Engineer: The target is a HIG1 domain-containing protein from Methylobacteriaceae, or possibly one domain of it: MSKFTYGAASFAGGVLLMLYVAQLAHKATKLGHSISHFMITDNWQITVAAAVMMIAGYQIMMKAKKEA

The starting binder is a nanobody, numbered sequentially along its chain: QVQLQESGGGLVQPGGSLRLSCAASGFTFAKYYMGWFRQAPGKEREFVAASSSGSGYTNYADSVKGRFTISTDNAKNTVYLQMNSLNSGDTAVYYCAALVLRPLSPFFYLYPDYWGQGTQVTVSS

Predicted structure:
Amino acid sequence: MSKFTYGAASFAGGVLLMLYVAQLAHKATKLGHSISHFMITDNWQITVAAAVMMIAGYQIMMKAKKEA
Amino acid sequence: QVQLQESGGGLVQPGGSLRLSCAASGFTFAKYYMGWFRQAPGKEREFVAASSSGSGYTNYADSVKGRFTISTDNAKNTVYLQMNSLNSGDTAVYYCAALVLRPLSPFFYLYPDYWGQGTQVTVSS
């Protein structure tokens, strides 16, 4: 796989993981919990991992385009 | 296969106290996000209280703040609702509901929320 493809996969995976944790947070609000408490206080590890994958994936994609 | 079982309901006089339990089974070593709801005859179900297993988060409806206290026993996977200073407006069927979260089990699971069968609380003189 090319460097660009690795970067794109990381970015897409990060987006999907972020959507997943946000969807879980939304289900928790139906039981009287808060989105921000769910995503930032209780499950910050997943949220941060998703953000890192998005940032790193974007950076890898941009570096691969420069080297082409 | 998560199951929730409410218990502790009954008949109590105004000003009395009652403790409800919600015992959860069918999972181990998981986070859960609990809510207590109640429904009086002819009324819509309303939120009462919420707690999480991991963070000490609690939330209460304004109508029960200061009178009701939610607590957990994680060793028994049980959530308690201590109801004090009960009045006739608290008469309802009380339900517990849960969202059970297992760490990163992503392939198949948006987990459904789970509901118990309900326990009746009646406040009358």
């Amino acid at each position: 796989m090319s460097k660009f493809t690795y970067g794109a996969a990381s970015f897409a995976g990060g987006v999907l993981l972020m959507l997943y944790v946000a969807q879980l947070a939304h289900k928790a609000t139906k039981l009287g919990h808060s989105i921000s408490h769910f995503m930032i206080t209780d499950n910050w590890q997943i949220t941060v991992a998703a953000a890192v994958m998005m940032i790193a994936g974007y950076q890898i994609m941009m570096k691969a385009k420069k080297e082409a | 296969q998560v199951q929730l079982q409410e218990s502790g309901g009954g008949l109590v006089q105004p000003g009395g106290s009652l403790r409800l339990s919600c015992a959860a089974s069918g999972f181990t070593f998981a986070k859960y996000y609990m809510g207590w709801f109640r429904q009086a005859p002819g009324k819509e179900r309303e939120f009462v209280a919420a707690s999480s297993s991991g963070s000490g988060y609690t939330n209460y409806a304004d109508s029960v703040k200061g009178r009701f206290t939610i607590s957990t026993d994680n060793a028994k996977n049980t959530v308690y609702l201590q109801m004090n200073s009960l009045n006739s407006g608290d008469t309802a069927v009380y339900y517990c509901a849960a969202l059970v979260l297992r760490p990163l089990s992503p392939f198949f699971y948006l987990y459904p929320d789970y509901w118990g069968q309900g326990t009746q609380v009646t406040v009358s003189s």

Where is the site?

Analyst: It spans helical target residues from Leu17 to Leu31, a loop of Gly32, His33 and Ser34, and more helical residues from His37 to Ala49. Every structure and binding outcome here is a computer prediction, not a measurement.

Engineer: Call the best design so far the parent. Is a variant with the binder replacements S55R and F107V a better binder?

Analyst: No, it is predicted to be poorer. In CDR2, Ser55's hydrogen bond to target Asp42 becomes a salt bridge from arginine. In CDR3, Phe107 has no steady contact, while valine packs against target Leu24. Both look like gains, so the contacts don't explain the decline.

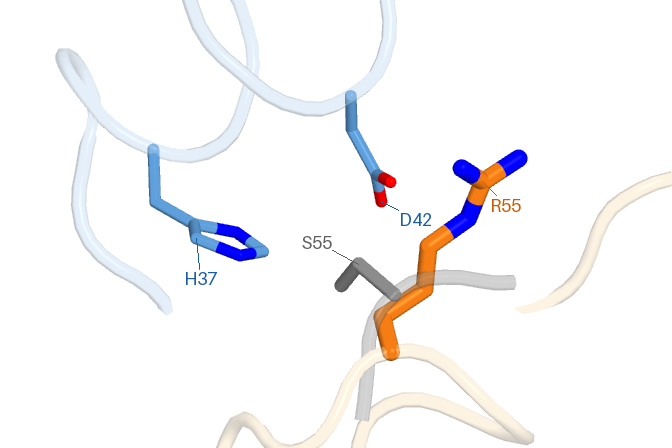
S55R beside target His37 and Asp42, with the old side chain gray, the new one orange and target residues blue. Dashes in these pictures mark polar contacts in a single prediction; the text goes by what most predictions agree on, which may be fewer bonds.

Engineer: How would S52D with L99V change the interaction?

Analyst: It would weaken it greatly, by prediction, leaving no reliable pose. Binder Ser52 grazes target His33 and Asp42, and Leu99 rests against target Lys27 and Ala28. Aspartate might repel Asp42, or the shorter valine might fall short of the helix.

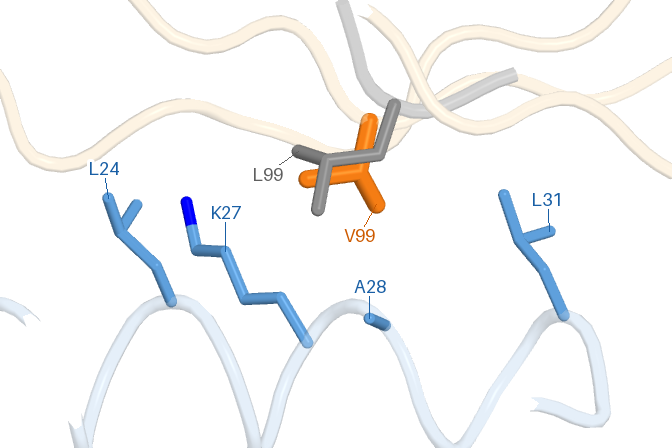
L99V with target Leu24, Lys27, Ala28 and Leu31.

Engineer: Is the M34F variant a weaker or stronger partner?

Analyst: Apparently neither, in the model. This CDR1 residue hydrogen-bonds to target His33 through its backbone, which phenylalanine does equally well. Binder Ser51 loses its own backbone bond to His33, at no evident cost. The parent stays.

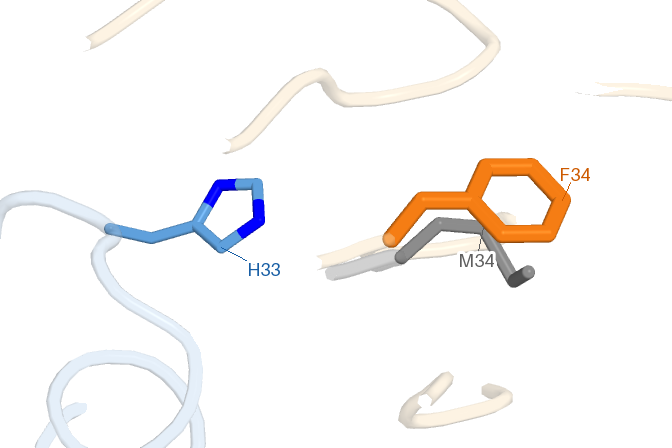
M34F beside target His33.

Engineer: Does G54V make the binder stick better?

Analyst: No, it makes predicted binding worse. Gly54 has no steady target contact, yet with valine the model cannot place the binder confidently. CDR2 may need a backbone shape that glycine adopts easily and a branched residue resists.

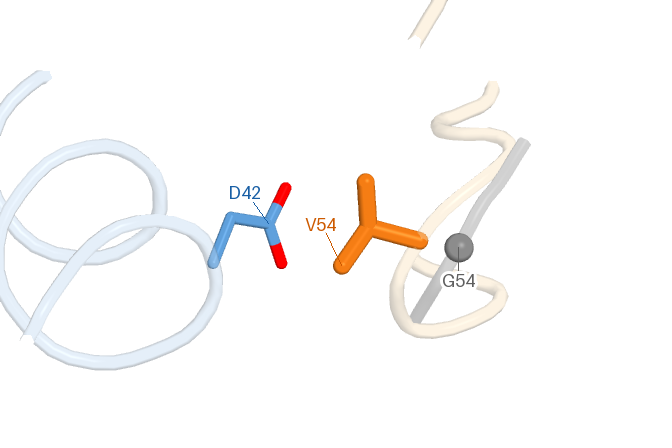
G54V near target Asp42.

Engineer: Would dropping Y33F with S55T mean missing a better binder?

Analyst: No, predicted binding declines steeply, and the pose becomes uncertain. Binder Tyr33 lies against target His33, Phe38 and Asp42, and hydrogen-bonds to Asp42 and Asn43. Phenylalanine lacks the hydroxyl, a plausible cause, though threonine could also disturb Ser55's bond to Asp42.

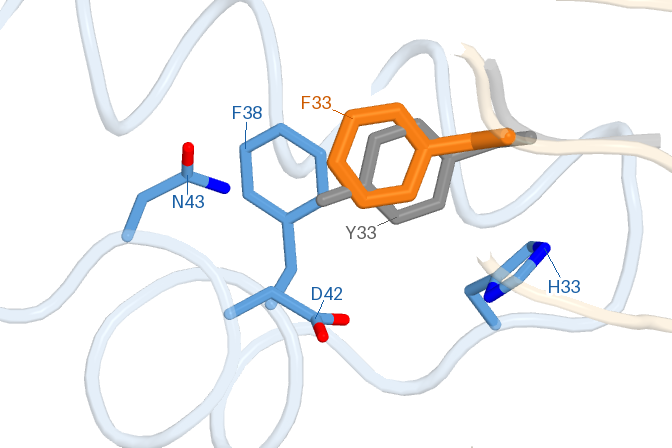
Y33F among target His33, Phe38, Asp42 and Asn43.

Engineer: Does the variant with A50T and S52N bind more tightly than the parent?

Analyst: No, less tightly, the model says, and without a dependable pose. Binder Ala50 fits against target Gly32 and His33, while Ser52 skims His33 and Asp42. Both replacements add bulk beside the target loop, where room may be scarce.

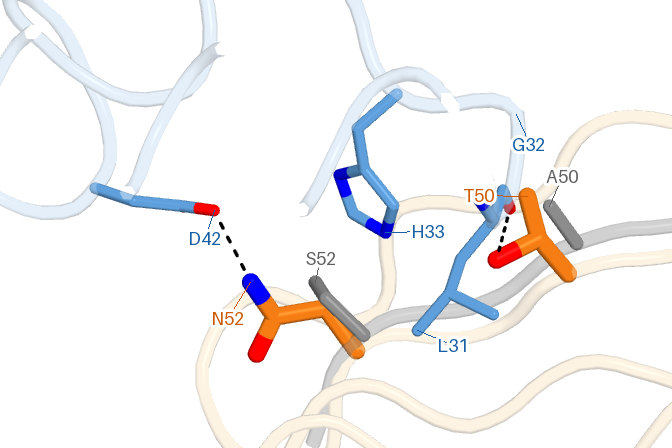
A50T and S52N with target Leu31, Gly32, His33 and Asp42.

Engineer: Is Y57S with D113T a better binder?

Analyst: No, it is predicted to be far poorer, with no trustworthy pose. Binder Tyr57 hydrogen-bonds to the backbone of target Gly32 and covers His33 and His37, which serine is probably too short to do. Binder Asp113 only brushes target Lys27, but losing its charge could matter too.

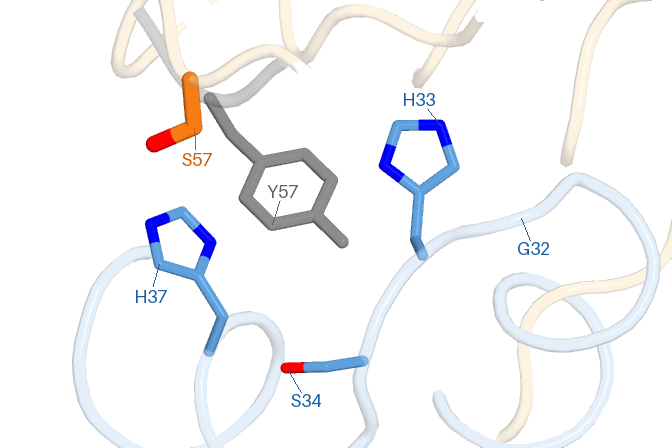
Y57S, laid onto the earlier design's pose, with target Gly32, His33, Ser34 and His37.

Engineer: How would S55R with A98I change the interaction?

Analyst: It would weaken it sharply in the prediction, and no clear pose emerges. Binder Ala98, at the base of CDR3, just reaches target Leu31. Since Arg55 can pair with target Asp42 in the earlier variant, crowding by isoleucine is a reasonable but unproven suspect.

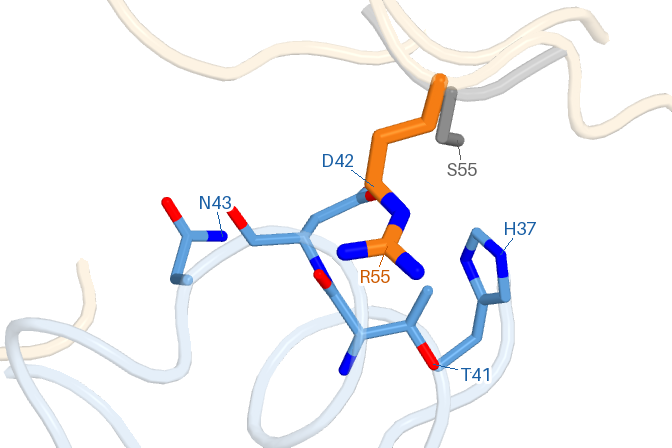
S55R, laid onto the earlier design's pose, with target His37, Thr41, Asp42 and Asn43.

Engineer: Is the variant with K31T and L104G a weaker or stronger partner?

Analyst: Weaker, it appears from the model. Lys31 in CDR1 hydrogen-bonds to target Asn43 and the backbone of Asp42, and the shorter threonine loses both bonds. Binder position 104 has no steady contact either way, though glycine might loosen CDR3. A new backbone bond from binder Phe108 to target Tyr20 doesn't compensate.

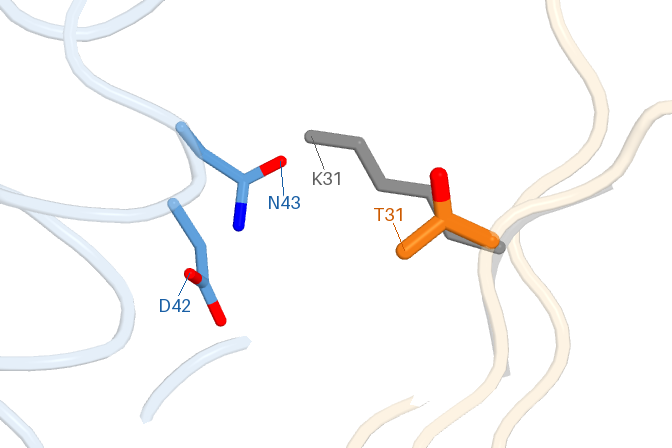
K31T near target Asp42 and Asn43.

Engineer: Do S52T and P112E make the binder stick better?

Analyst: Yes, they improve predicted binding, and this becomes the parent. Thr52, like serine, only grazes target His33 and Asp42, and Glu112 loses proline's faint contact with target Lys27. Elsewhere, binder Phe107 gains packing against target Ile46 and Ala49, and binder Tyr109 bonds to Asn43.

The binder gives up Ser55's bond to Asp42, Tyr57's bond to Gly32 and Leu101's contact with Leu24. The benefit may come from CDR3 settling differently, but neither replacement can claim it alone.

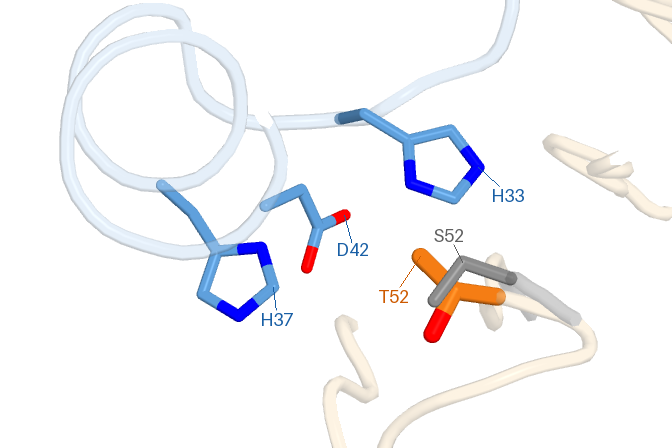
S52T with target His33, His37 and Asp42.

Engineer: Would dropping F108L mean missing a better binder?

Analyst: No, it is expected to bind about the same, so the parent stands. Phe108 in CDR3 lies against target Leu17 and Tyr20, while leucine keeps only Tyr20. A smaller hydrophobic side chain seems sufficient there.

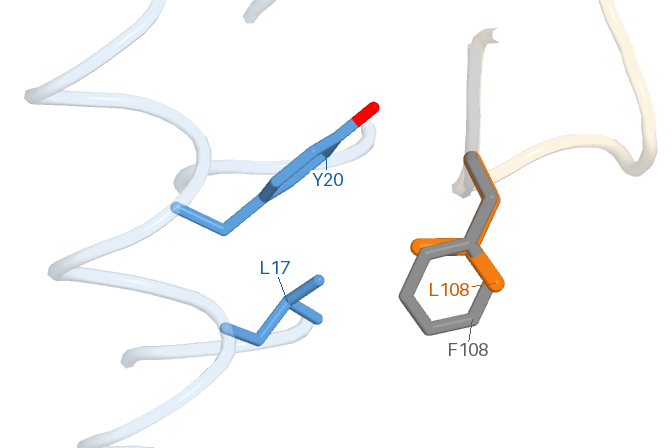
F108L beside target Leu17 and Tyr20.

Engineer: Does the variant with L101F and Y111R bind more tightly?

Analyst: No, far less tightly, by prediction. Binder Leu101 contacts target Phe38, and phenylalanine adds Leu24, Asn43 and Ile46. But where binder Tyr111 packs against target Leu24 and Lys27, arginine scarcely meets Lys27, whose charge may repel it.

Binder Tyr57 regains its bond to Gly32, but Phe107 leaves Ile46 and Ala49, and Tyr109 loses a backbone bond to Tyr20. Extra contacts at one position may come at the expense of the rest of CDR3.

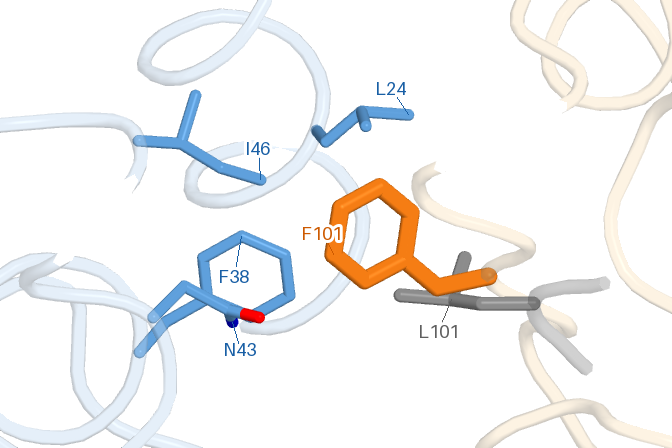
L101F among target Leu24, Phe38, Asn43 and Ile46.

Engineer: Is A50Y with L101Y a better binder?

Analyst: No, it is modelled as much poorer, with no convincing pose. Binder Ala50 already meets target Gly32 and His33, and Leu101 meets Phe38. A large ring could overfill either spot.

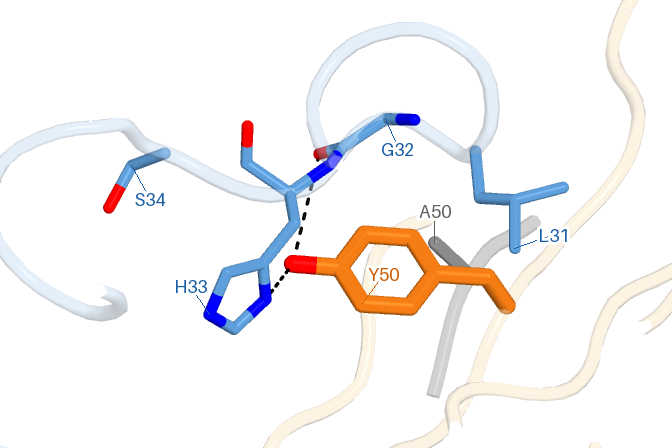
A50Y with target Leu31, Gly32, His33 and Ser34.

Engineer: How would Y33W with A98L change the interaction?

Analyst: It would weaken it severely, the model suggests, and the pose is unresolved. Tryptophan is bulkier than binder Tyr33 and lacks its hydroxyl for bonding to target Asp42 and Asn43. Leucine enlarges binder Ala98 next to target Leu31. Both positions have changed in other poor variants, but never alone.

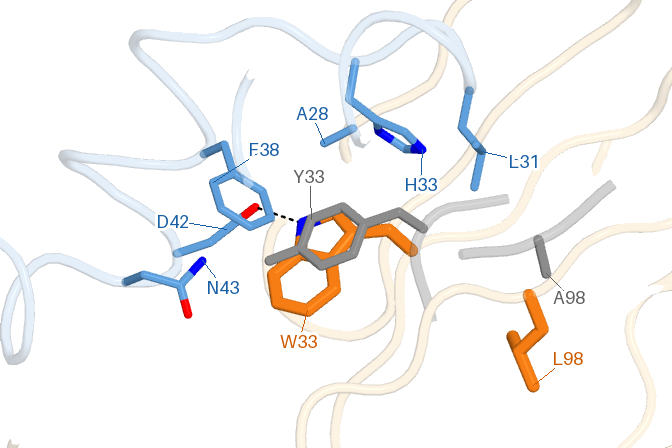
Y33W and A98L with target Ala28, Leu31, His33, Phe38, Asp42 and Asn43.

Engineer: Is the variant with M34F and Y111P a weaker or stronger partner?

Analyst: Stronger, it appears from the prediction, so both replacements carry forward. Binder Phe34 keeps the backbone bond to target His33, and Pro111 keeps tyrosine's packing against Leu24 and Lys27. Binder Thr52 gains a bond to His33, Tyr57 regains its bond to Gly32, and Ala97 meets Leu31. Lost are Ser51's bond to His33, Phe107's contact with Ala49 and Tyr109's bond to Asn43.

Proline may stiffen CDR3 in a useful shape. M34F alone is neutral on the starting design, but that is a different parent, so the credit remains uncertain.

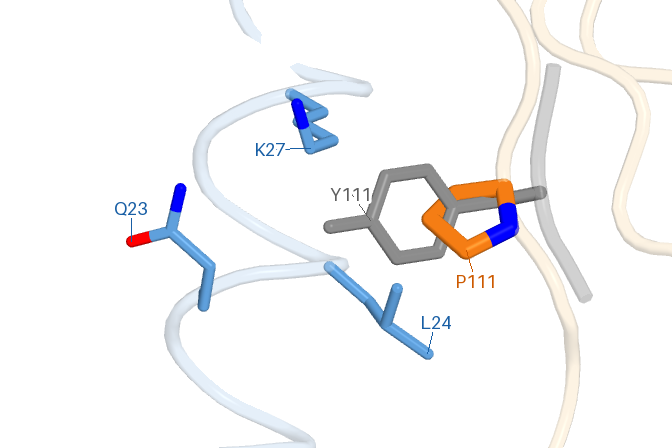
Y111P with target Gln23, Leu24 and Lys27.

Engineer: Do L99F and P111G make the binder stick better?

Analyst: No, they make computed binding worse. Binder Phe99 adds target Leu24 and Phe38 to leucine's contacts with Lys27 and Ala28, and binder Leu101 reaches Leu24 too. Gly111, however, hardly touches Leu24 and Lys27. Losing proline's packing and rigidity may outweigh the gains, or the new ring may fit poorly.

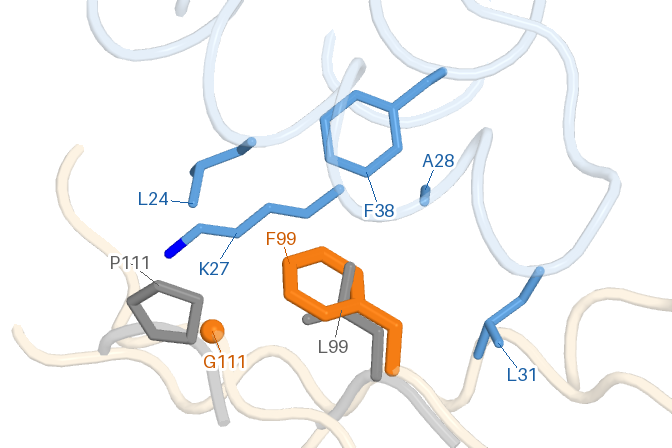
L99F and P111G with target Leu24, Lys27, Ala28, Leu31 and Phe38.

Engineer: Would dropping A50T with S51D mean missing a better binder?

Analyst: No, predicted binding declines. Binder Thr50 keeps alanine's contact with target Gly32 and bonds to Leu31's backbone, but leaves His33. Asp51 loses serine's light touch on His33.

Although binder Thr52 now packs against His33 and Tyr109 against Leu24, hydrogen bonds vanish from binder Tyr33 to Asn43, Phe34 to His33 and Tyr57 to Gly32. The replacements seem to unsettle the fit around the target loop.

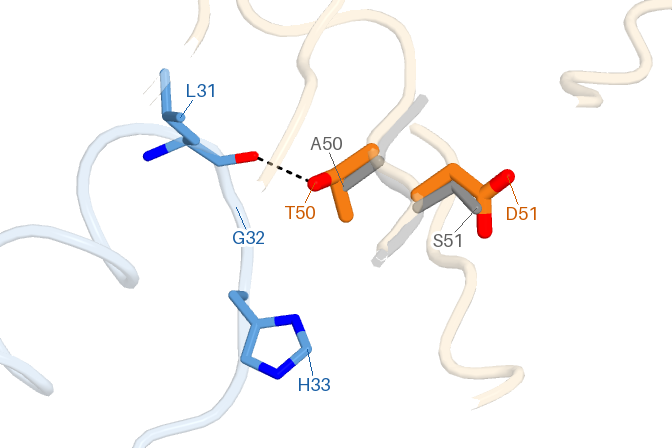
A50T and S51D with target Leu31, Gly32 and His33.

Engineer: Does the S55R variant bind more tightly than the parent?

Analyst: Yes, more tightly, by prediction, and it becomes the parent. Ser55 only skims target His37 and Asp42 here. The long, positive arginine lies against Asp42 and forms a salt bridge with it, while its backbone bonds to His37. Binder Phe107 regains Ala49 and Trp115 meets Leu31, though Thr52 loses its bond to His33.

This time the replacement is isolated. The earlier declines with S55R may reflect the accompanying F107V and A98I, or the different parent.

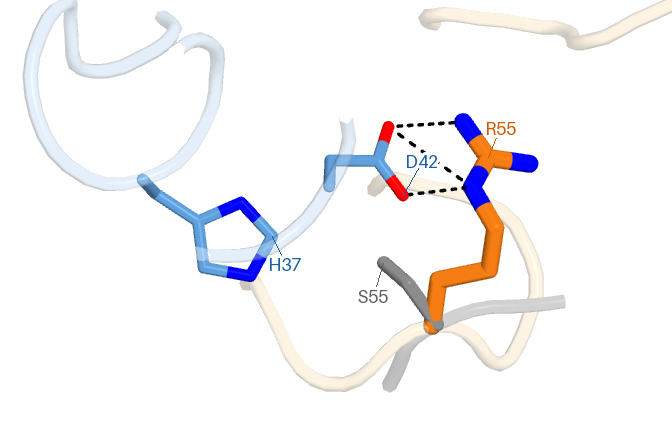
S55R beside target His37 and Asp42.

Engineer: Which design is best overall?

Analyst: That last variant, which carries M34F, S52T, S55R, Y111P and P112E. It has a confidently modelled interface and is predicted to bind far better than the start: QVQLQESGGGLVQPGGSLRLSCAASGFTFAKYYFGWFRQAPGKEREFVAASTSGRGYTNYADSVKGRFTISTDNAKNTVYLQMNSLNSGDTAVYYCAALVLRPLSPFFYLPEDYWGQGTQVTVSS

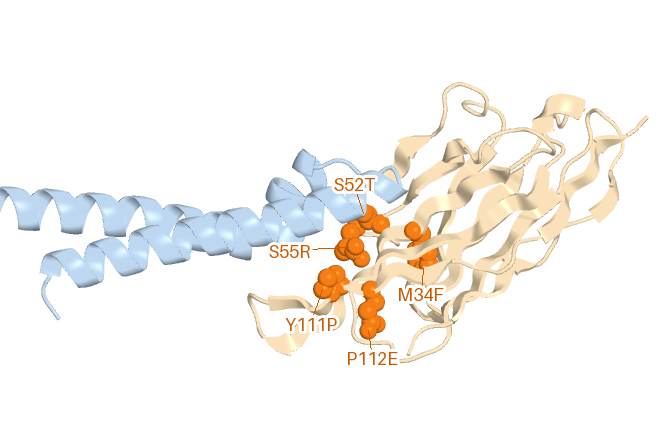
The whole final complex, with the target pale blue, the binder pale orange and side chains that differ from the start as orange spheres.

Engineer: What does this target want from a binder?

Analyst: Around target Asp42 and Asn43, the predictions favor long or hydrogen-bonding side chains: binder Lys31, Tyr33 and Arg55. At the target loop, they favor a small Ala50, an aromatic Tyr57, and hydrogen bonds from Tyr57, Asn59 and the backbone of position 34.

Along the helices they favor hydrophobic packing. Binder Phe37, Phe47, Ala97 and Trp115 surround target Leu31. Binder Leu99 meets Lys27 and Ala28, Leu101 meets Phe38, Pro111 meets Leu24 and Lys27, and Phe107 covers Gln45, Ile46 and Ala49. Phenylalanine or leucine at binder 108 serves for Tyr20.

They disfavor valine at binder 54 and, less certainly because these replacements come in pairs, added bulk at 50, 98, 99 or 101, aspartate at 51 or 52, arginine or glycine at 111, and the loss of Lys31, Tyr33 or Tyr57.